Nanobody design against a colicin E3-like ribonuclease domain

The target was a bacterial colicin E3-like ribonuclease domain-containing protein.

Target sequence: MDPYKGSVRTNGRSGKSARFYEWDHTHNDIEVYGPGPAYRHLGSMDPRDGDMYKGPVKGRNLQGKLR

Starting nanobody, numbered sequentially rather than by an antibody scheme: QVQLQESGGGLVQAGGSLRLSCATSTHTSSLAVLAWFRQAPGKEREFVAVLVRVVDMTDYANSVKNRFTISRDNAKNTVYLQMNSLKPEDTAVYYCAAAGRSKRSGGPLEFDNWGQGTQVTVSS

The predicted pose of the binder on its target:
Amino acid sequence: MDPYKGSVRTNGRSGKSARFYEWDHTHNDIEVYGPGPAYRHLGSMDPRDGDMYKGPVKGRNLQGKLR
Amino acid sequence: QVQLQESGGGLVQAGGSLRLSCATSTHTSSLAVLAWFRQAPGKEREFVAVLVRVVDMTDYANSVKNRFTISRDNAKNTVYLQMNSLKPEDTAVYYCAAAGRSKRSGGPLEFDNWGQGTQVTVSS
């Protein structure tokens, strides 16, 4: 994963394939977000194997955290 | 069961630096998540830093971001916490923690391996 902004990391891809990641130290998982400008929450990743194990939370996004 | 042993703590002046080490009894590449936590007197244990192997990701608590760096040396089976620009509020016992690849009943990851801790004291 590559640096993006602050603690947020990216897969370095552009367009529809862009992904953004943030550690959730409360739940010990990785929050996954889609491409900007919306940065919609796509779900949570299990850090043990990288599987998506929780679905998206409606309305959650990175817009506020990136400003 | 993985054994973890912290070292490198001590007394340091504000603005100074320390590097904590955490020796592991198994190869560090076999551990899925590596982390540092700390606990100050009278406070709950708090998150400091994490390294997630499968996605090669690191992250930090806001209070230590840009000052602390988590890393590992697989040849030495050791996890590090480089602490720069130390402040008195960084005074705490620092704990190394690890989680293996084994999943629990679909729930969130829990760290199941902890060191005994190393004291860091930052004087003004």

All structures and outcomes were computed rather than measured, each effect coming from a comparison of predicted interfaces.

Step 1. Against the parent, here the starting nanobody, the V52->S, T58->N, L109->F variant tied on predicted affinity. In the binder's CDR2, S52 stayed against target W23 and P47, trading contact with target I30 for a hydrogen bond to the P47 backbone. N58 still hydrogen-bonded to target R9, though no longer through its own backbone. In CDR3, F109 kept leucine's contacts with target N28, P47 and R48. Gains and losses may have cancelled, and the parent was kept.

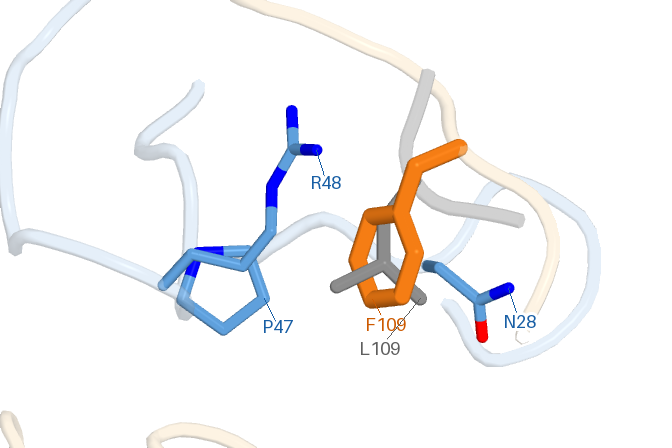
Binder L109->F, with the old side chain gray, the new one orange, and target N28, P47 and R48 blue. Dashes in these pictures mark polar contacts in a single prediction; the description keeps to bonds found in a majority of the models.

Step 2. V52->W with G100->L seemed to diminish predicted affinity greatly. Binder V52 had sat against target W23, I30 and P47, while G100 in CDR3 only grazed target R48. The variant could not be placed reliably. Tryptophan may have been too large for that hydrophobic patch, although the leucine could also have contributed.

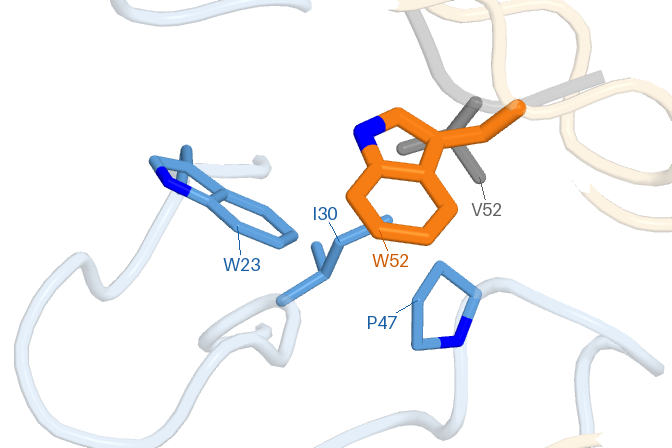
Binder V52->W with target W23, I30 and P47.

Step 3. For V55->I with M57->L, both in CDR2, the predicted change in binding was an increase. I55 kept valine's contacts with target M1 and M45 and also reached target Y21 and I30. L57 held target R9 and I30 but gave up methionine's contacts with target M1, Y21, E22 and W23, and the binder's T58 backbone lost its hydrogen bond to target R9. Isoleucine's extra carbon plausibly filled the nonpolar surface better, but neither mutation was tested alone. This variant became the parent.

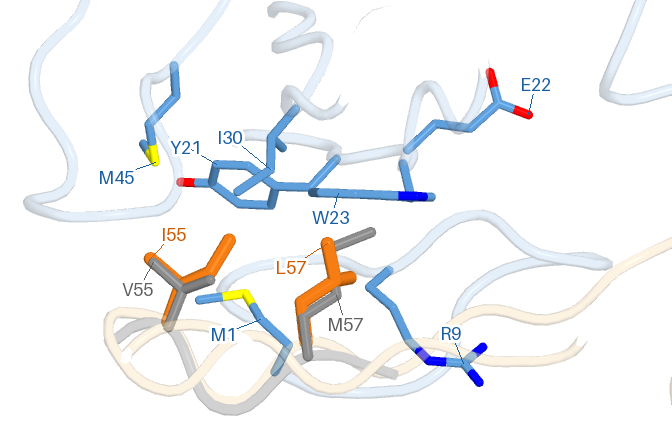
Binder V55->I and M57->L with target M1, R9, Y21, W23, I30 and M45.

Step 4. With R101->S, predicted binding held steady. This CDR3 position only brushed target R48, whether it held arginine or serine, so its length and positive charge apparently mattered little. The mutation was not adopted at this step.

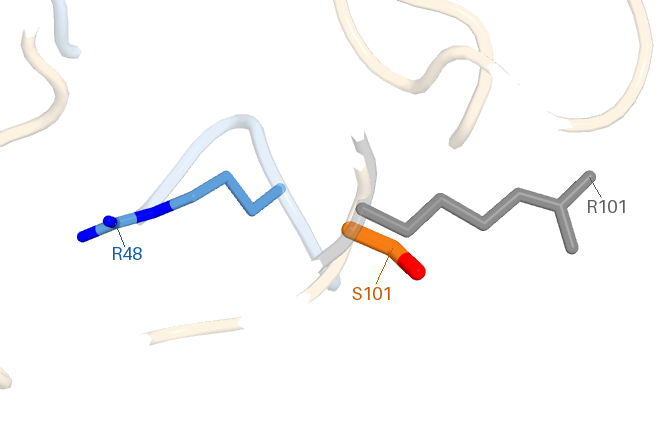
Binder R101->S with target R48.

Step 5. Against the parent, the L57->Y, G100->W, S102->L variant lost heavily on predicted affinity. Y57 spread over target M1, R9, Y21, E22 and W23 and hydrogen-bonded to the W23 backbone, but left target I30. Binder I55 lost target Y21. In CDR3, W100 remained marginal to target R48, and L102 made no lasting contact. These changes did not readily explain so large a drop; bulky residues may have strained the loop.

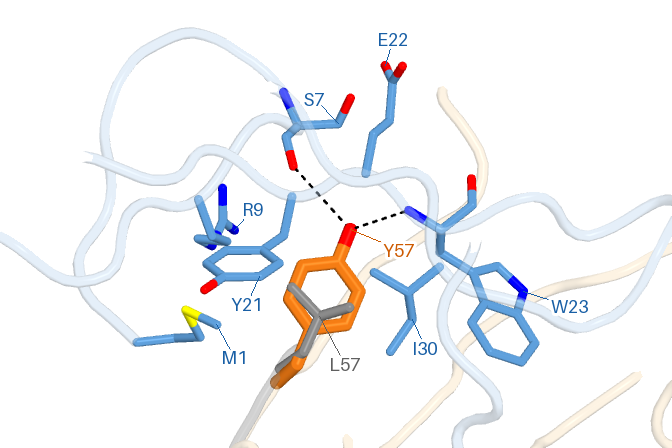
Binder L57->Y with target M1, R9, Y21, E22, W23 and I30.

Step 6. V50->E with S105->N appeared to cut predicted affinity sharply. V50 in CDR2 had rested on target W23, whereas S105 in CDR3 scarcely reached target R48. No dependable arrangement of the complex emerged. Burying a carboxylate against an indole ring costs it its water, which made E50 the likelier cause, though it was not isolated.

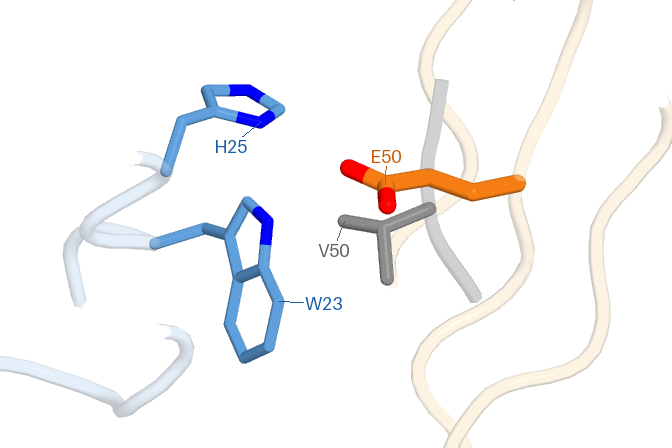
Binder V50->E with target W23 and H25.

Step 7. For V50->K, L57->V and G100->D together, the computed change in binding was a large decrease. The parent had used V50 against target W23 and L57 against target R9 and I30, with G100 at the fringe of target R48. The variant's placement was too uncertain to read contacts from. A charge beside the tryptophan, shorter reach at 57 or lost glycine flexibility could each have hurt.

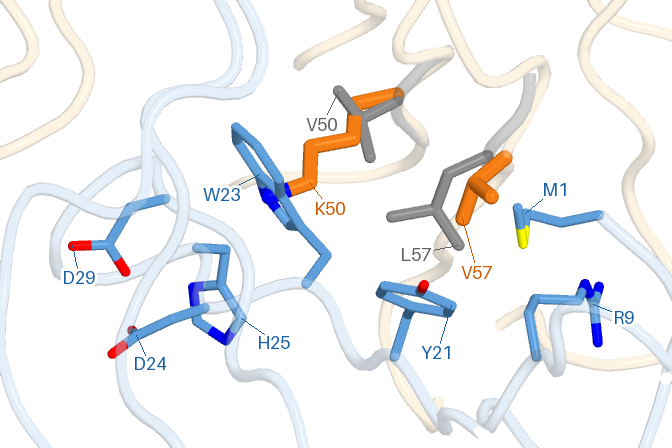
Binder V50->K and L57->V, laid onto the parent's pose, with target R9, Y21, W23 and H25.

Step 8. With A32->F, V52->M and K103->L, predicted binding weakened severely, and no reliable binding mode remained. A32 in CDR1 had touched target R48, and V52 had met target W23, I30 and P47. K103 in CDR3 had formed salt bridges with target D46, D49 and D51. Leucine cannot pair with that acidic cluster, and the larger residues at 32 and 52 may have added crowding.

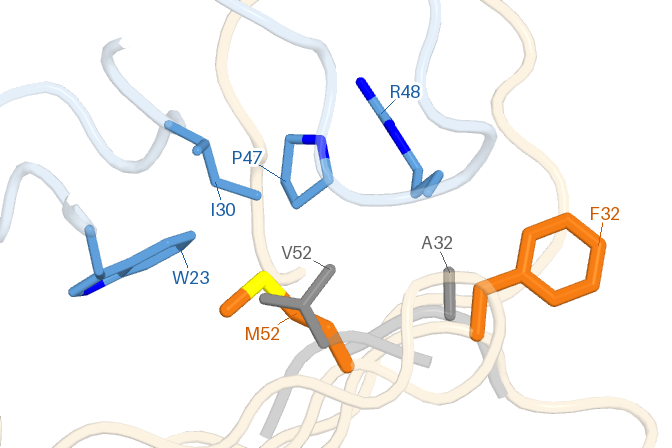
Binder A32->F and V52->M with target W23, I30, P47 and R48.

Step 9. Against the parent, the V50->Y, K103->S, G106->H variant lost by a wide margin on predicted affinity. Its position on the target was unresolved. Serine removed the charge that had faced the target's aspartates, and tyrosine put a large ring where valine had met target W23. Either seemed a plausible cause, although a role for CDR3 position 106, previously just skimming target Y53, could not be excluded.

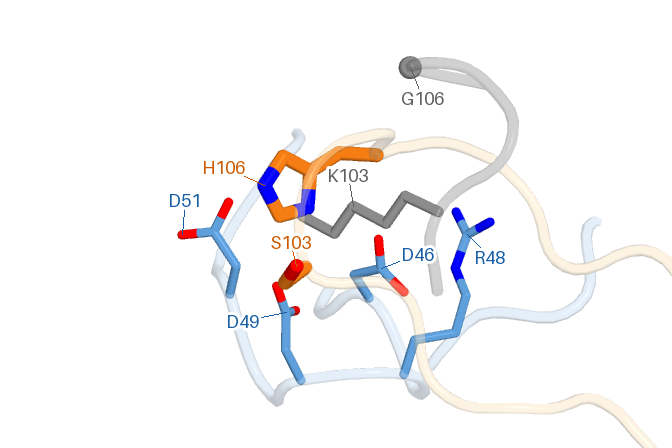
Binder K103->S and G106->H, laid onto the parent's pose, with target D46, R48, D49 and D51.

Step 10. S102->E, P108->G and F111->K, all in CDR3, seemed to diminish predicted affinity greatly. F111 had leaned on target N28, but K111 found no steady partner. E102 and G108 made only glancing contacts, as their predecessors had. Elsewhere, binder V52 and L57 lost target I30 and binder V54 lost target D49, while new contacts formed with target H25, N28 and R48. Removing a rigid proline and an aromatic ring may have loosened CDR3 and shifted the whole binder.

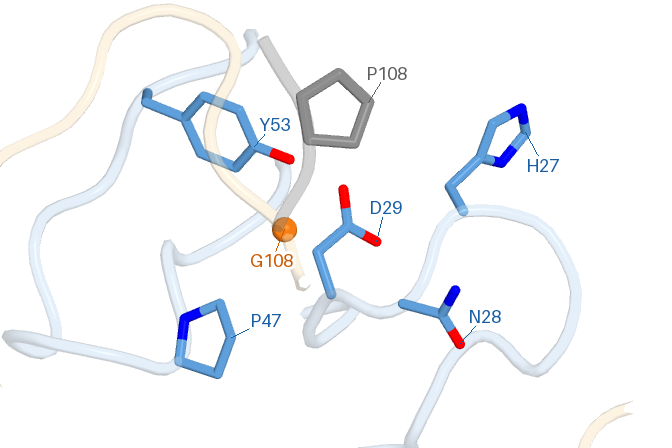
Binder P108->G with target H27, N28, D29, P47 and Y53.

Step 11. For V54->N, the predicted change in binding was a decrease. This CDR2 valine had packed against the target loop at D49 and G50, which asparagine hardly touched. Its binder neighbour I55 also lost target Y21 and M45. A branched, nonpolar side chain at 54 therefore appeared to help seat this stretch of CDR2.

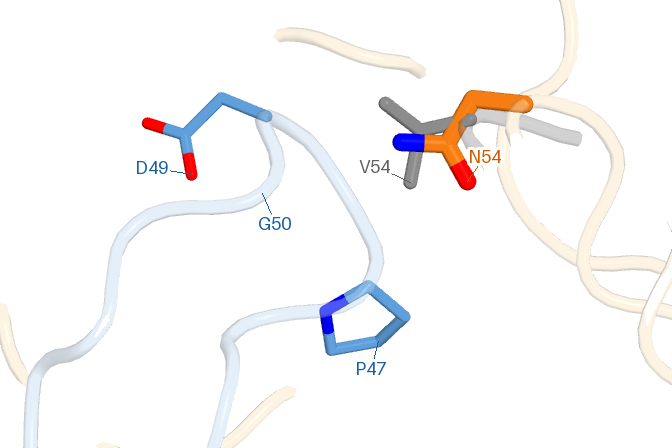
Binder V54->N with target P47, D49 and G50.

Step 12. With D59->G, predicted binding improved. The CDR2 aspartate had lain against target W23 and hydrogen-bonded to its backbone. Glycine kept only a faint contact there, while binder L57 gained target M1. The contacts alone did not account well for the gain. Perhaps the hydrogen bond had not repaid the cost of partly burying a charge beside the tryptophan. G59 was carried forward in the new parent.

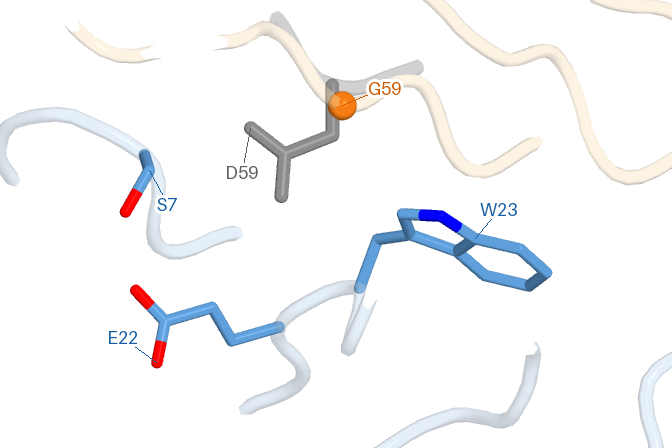
Binder D59->G with target S7, E22 and W23.

Step 13. Against the parent, the V33->F, D56->Q, S102->N variant lost on predicted affinity. F33 in CDR1 kept target P47 and added target W23, while Q56 and N102 stayed peripheral, near target M1 and R48 respectively. Some packing was gained elsewhere, but binder V52 lost target I30 and the binder's G107 backbone lost its hydrogen bond to target R48. The larger ring may have displaced its neighbours, though its effect was not isolated.

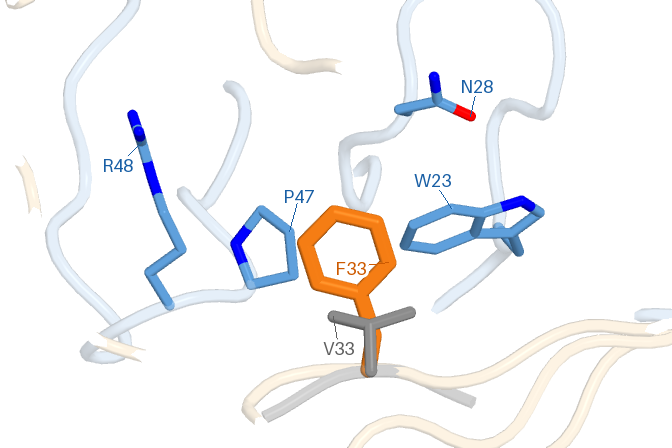
Binder V33->F with target W23, N28, P47 and R48.

Step 14. L34->M, D56->G and L109->Y seemed to leave predicted affinity intact. Position 34 in CDR1 had no stable target contact before or after, and G56 gained a main-chain hydrogen bond with target M1. Y109 kept the backbone hydrogen bond to target N28 but moved its packing from target N28, P47 and R48 to H27. Target R48 now bonded to the backbone of binder G100 and S102 instead of G107. This looked like an even exchange, and the parent stayed.

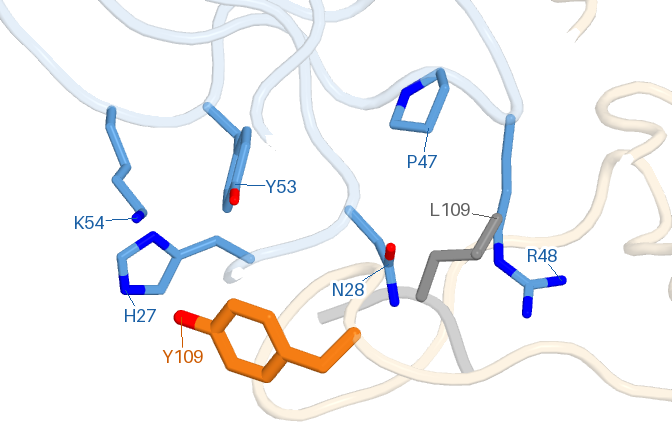
Binder L109->Y with target H27, N28, P47 and R48.

Step 15. For V50->Y with L109->I, the computed change in binding was a large decrease. Y50 still met target W23 and added a hydrogen bond to its backbone. I109 kept target P47 and R48, hydrogen-bonded to target N28 and reached target W23. Despite further gains, binder F47 lost target W23, I55 lost target I30, and K103 lost its salt bridge to target D51. Tyrosine at 50, also present in step 9, may have pushed the surfaces out of register.

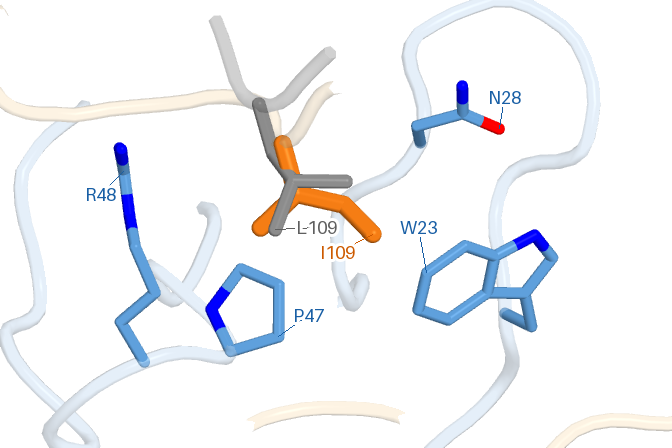
Binder L109->I with target W23, N28, P47 and R48.

Step 16. With L57->Y alone, predicted binding held steady. Leucine had touched target M1, R9 and I30. Tyrosine covered target R9, Y21, E22, W23 and I30 and hydrogen-bonded to the backbone of target S7 and W23, possibly only offsetting the cost of burying its hydroxyl. The tie pointed to the CDR3 mutations as the trouble in step 5, although that parent had still carried D59. L57 was retained.

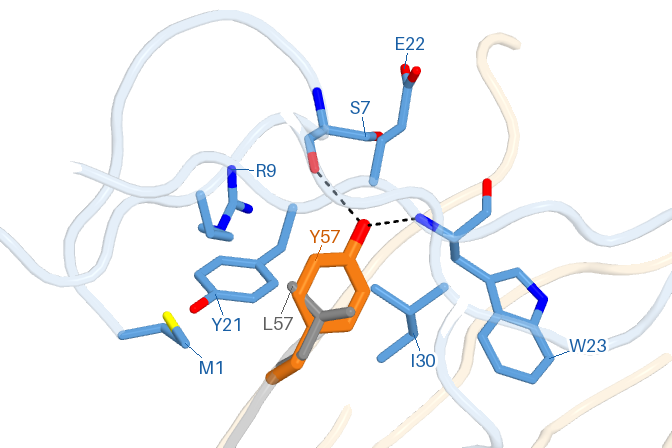
Binder L57->Y with target S7, R9, Y21, E22, W23 and I30.

Step 17. Against the parent, the R101->S, R104->P, P108->R variant won on predicted affinity. R108 lay against target H27, which proline had only brushed. P104 came just within reach of target R48, where arginine had made no lasting contact, and S101 stayed marginal. Since R101->S had been neutral in step 4, the new histidine contact or a CDR3 stiffened at 104 seemed likelier explanations, but they could not be separated. All three mutations entered the parent.

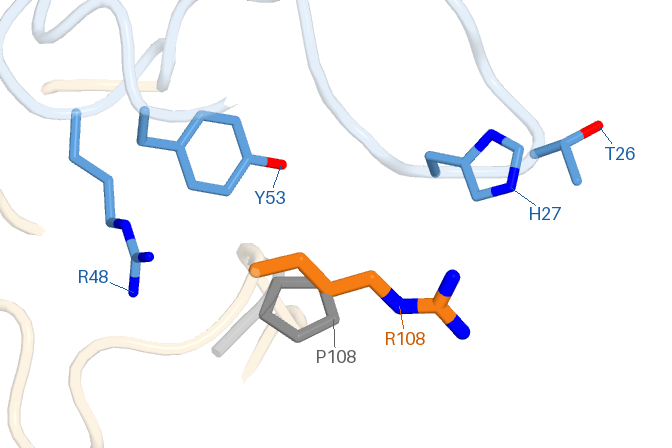
Binder P108->R with target T26, H27, R48 and Y53.

Step 18. V50->W with V52->H appeared to reduce predicted affinity drastically, leaving no trustworthy model of the complex. Both binder valines had rested on target W23, and V52 also on target I30 and P47. Rings probably did not fit that space, in keeping with the earlier enlargements at these positions.

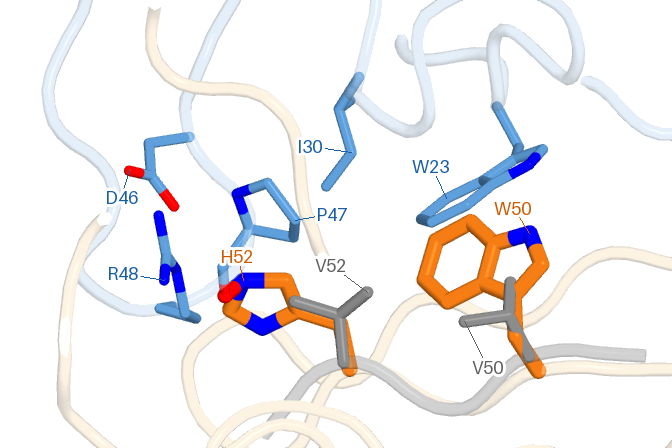
Binder V50->W and V52->H with target W23, I30 and P47.

The best design overall was the step 17 variant, carrying V55->I, M57->L, D59->G, R101->S, R104->P and P108->R. Its interface was modelled with confidence, and it was predicted to bind far better than the starting nanobody.

Final sequence: QVQLQESGGGLVQAGGSLRLSCATSTHTSSLAVLAWFRQAPGKEREFVAVLVRVIDLTGYANSVKNRFTISRDNAKNTVYLQMNSLKPEDTAVYYCAAAGSSKPSGGRLEFDNWGQGTQVTVSS

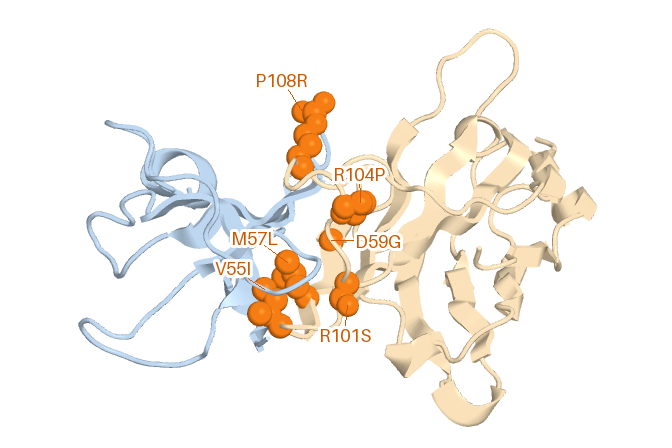
The final complex, with the target pale blue, the binder pale orange and the side chains that differ from the start as orange spheres.

The predictions favored compact, nonpolar side chains over target W23, I30 and P47, supplied by binder V33, V50 and V52, with framework F47 alongside on target W23 and H25. Nearby they favored valine over asparagine at binder position 54, the I55 and L57 pair on the surface around target M1, Y21, I30 and M45, and glycine over aspartate at 59. In CDR3 the favored design kept a positive K103 against target D46, D49 and D51, along with backbone hydrogen bonds from G107 to target R48 and from L109 to target N28. It also set R108 against target H27, in company with binder S101 and P104. Aromatic residues appeared tolerable at binder positions 57 and 109, without a predicted gain.

The predictions disfavored variants with charge or bulk at binder position 50, larger residues at 32, 33 or 52, or replacement of G100, K103 or F111. Those mutations always came with others, so their individual costs remained inferences. Extra contacts alone did not ensure better predicted binding, particularly when existing packing or salt bridges were lost in exchange.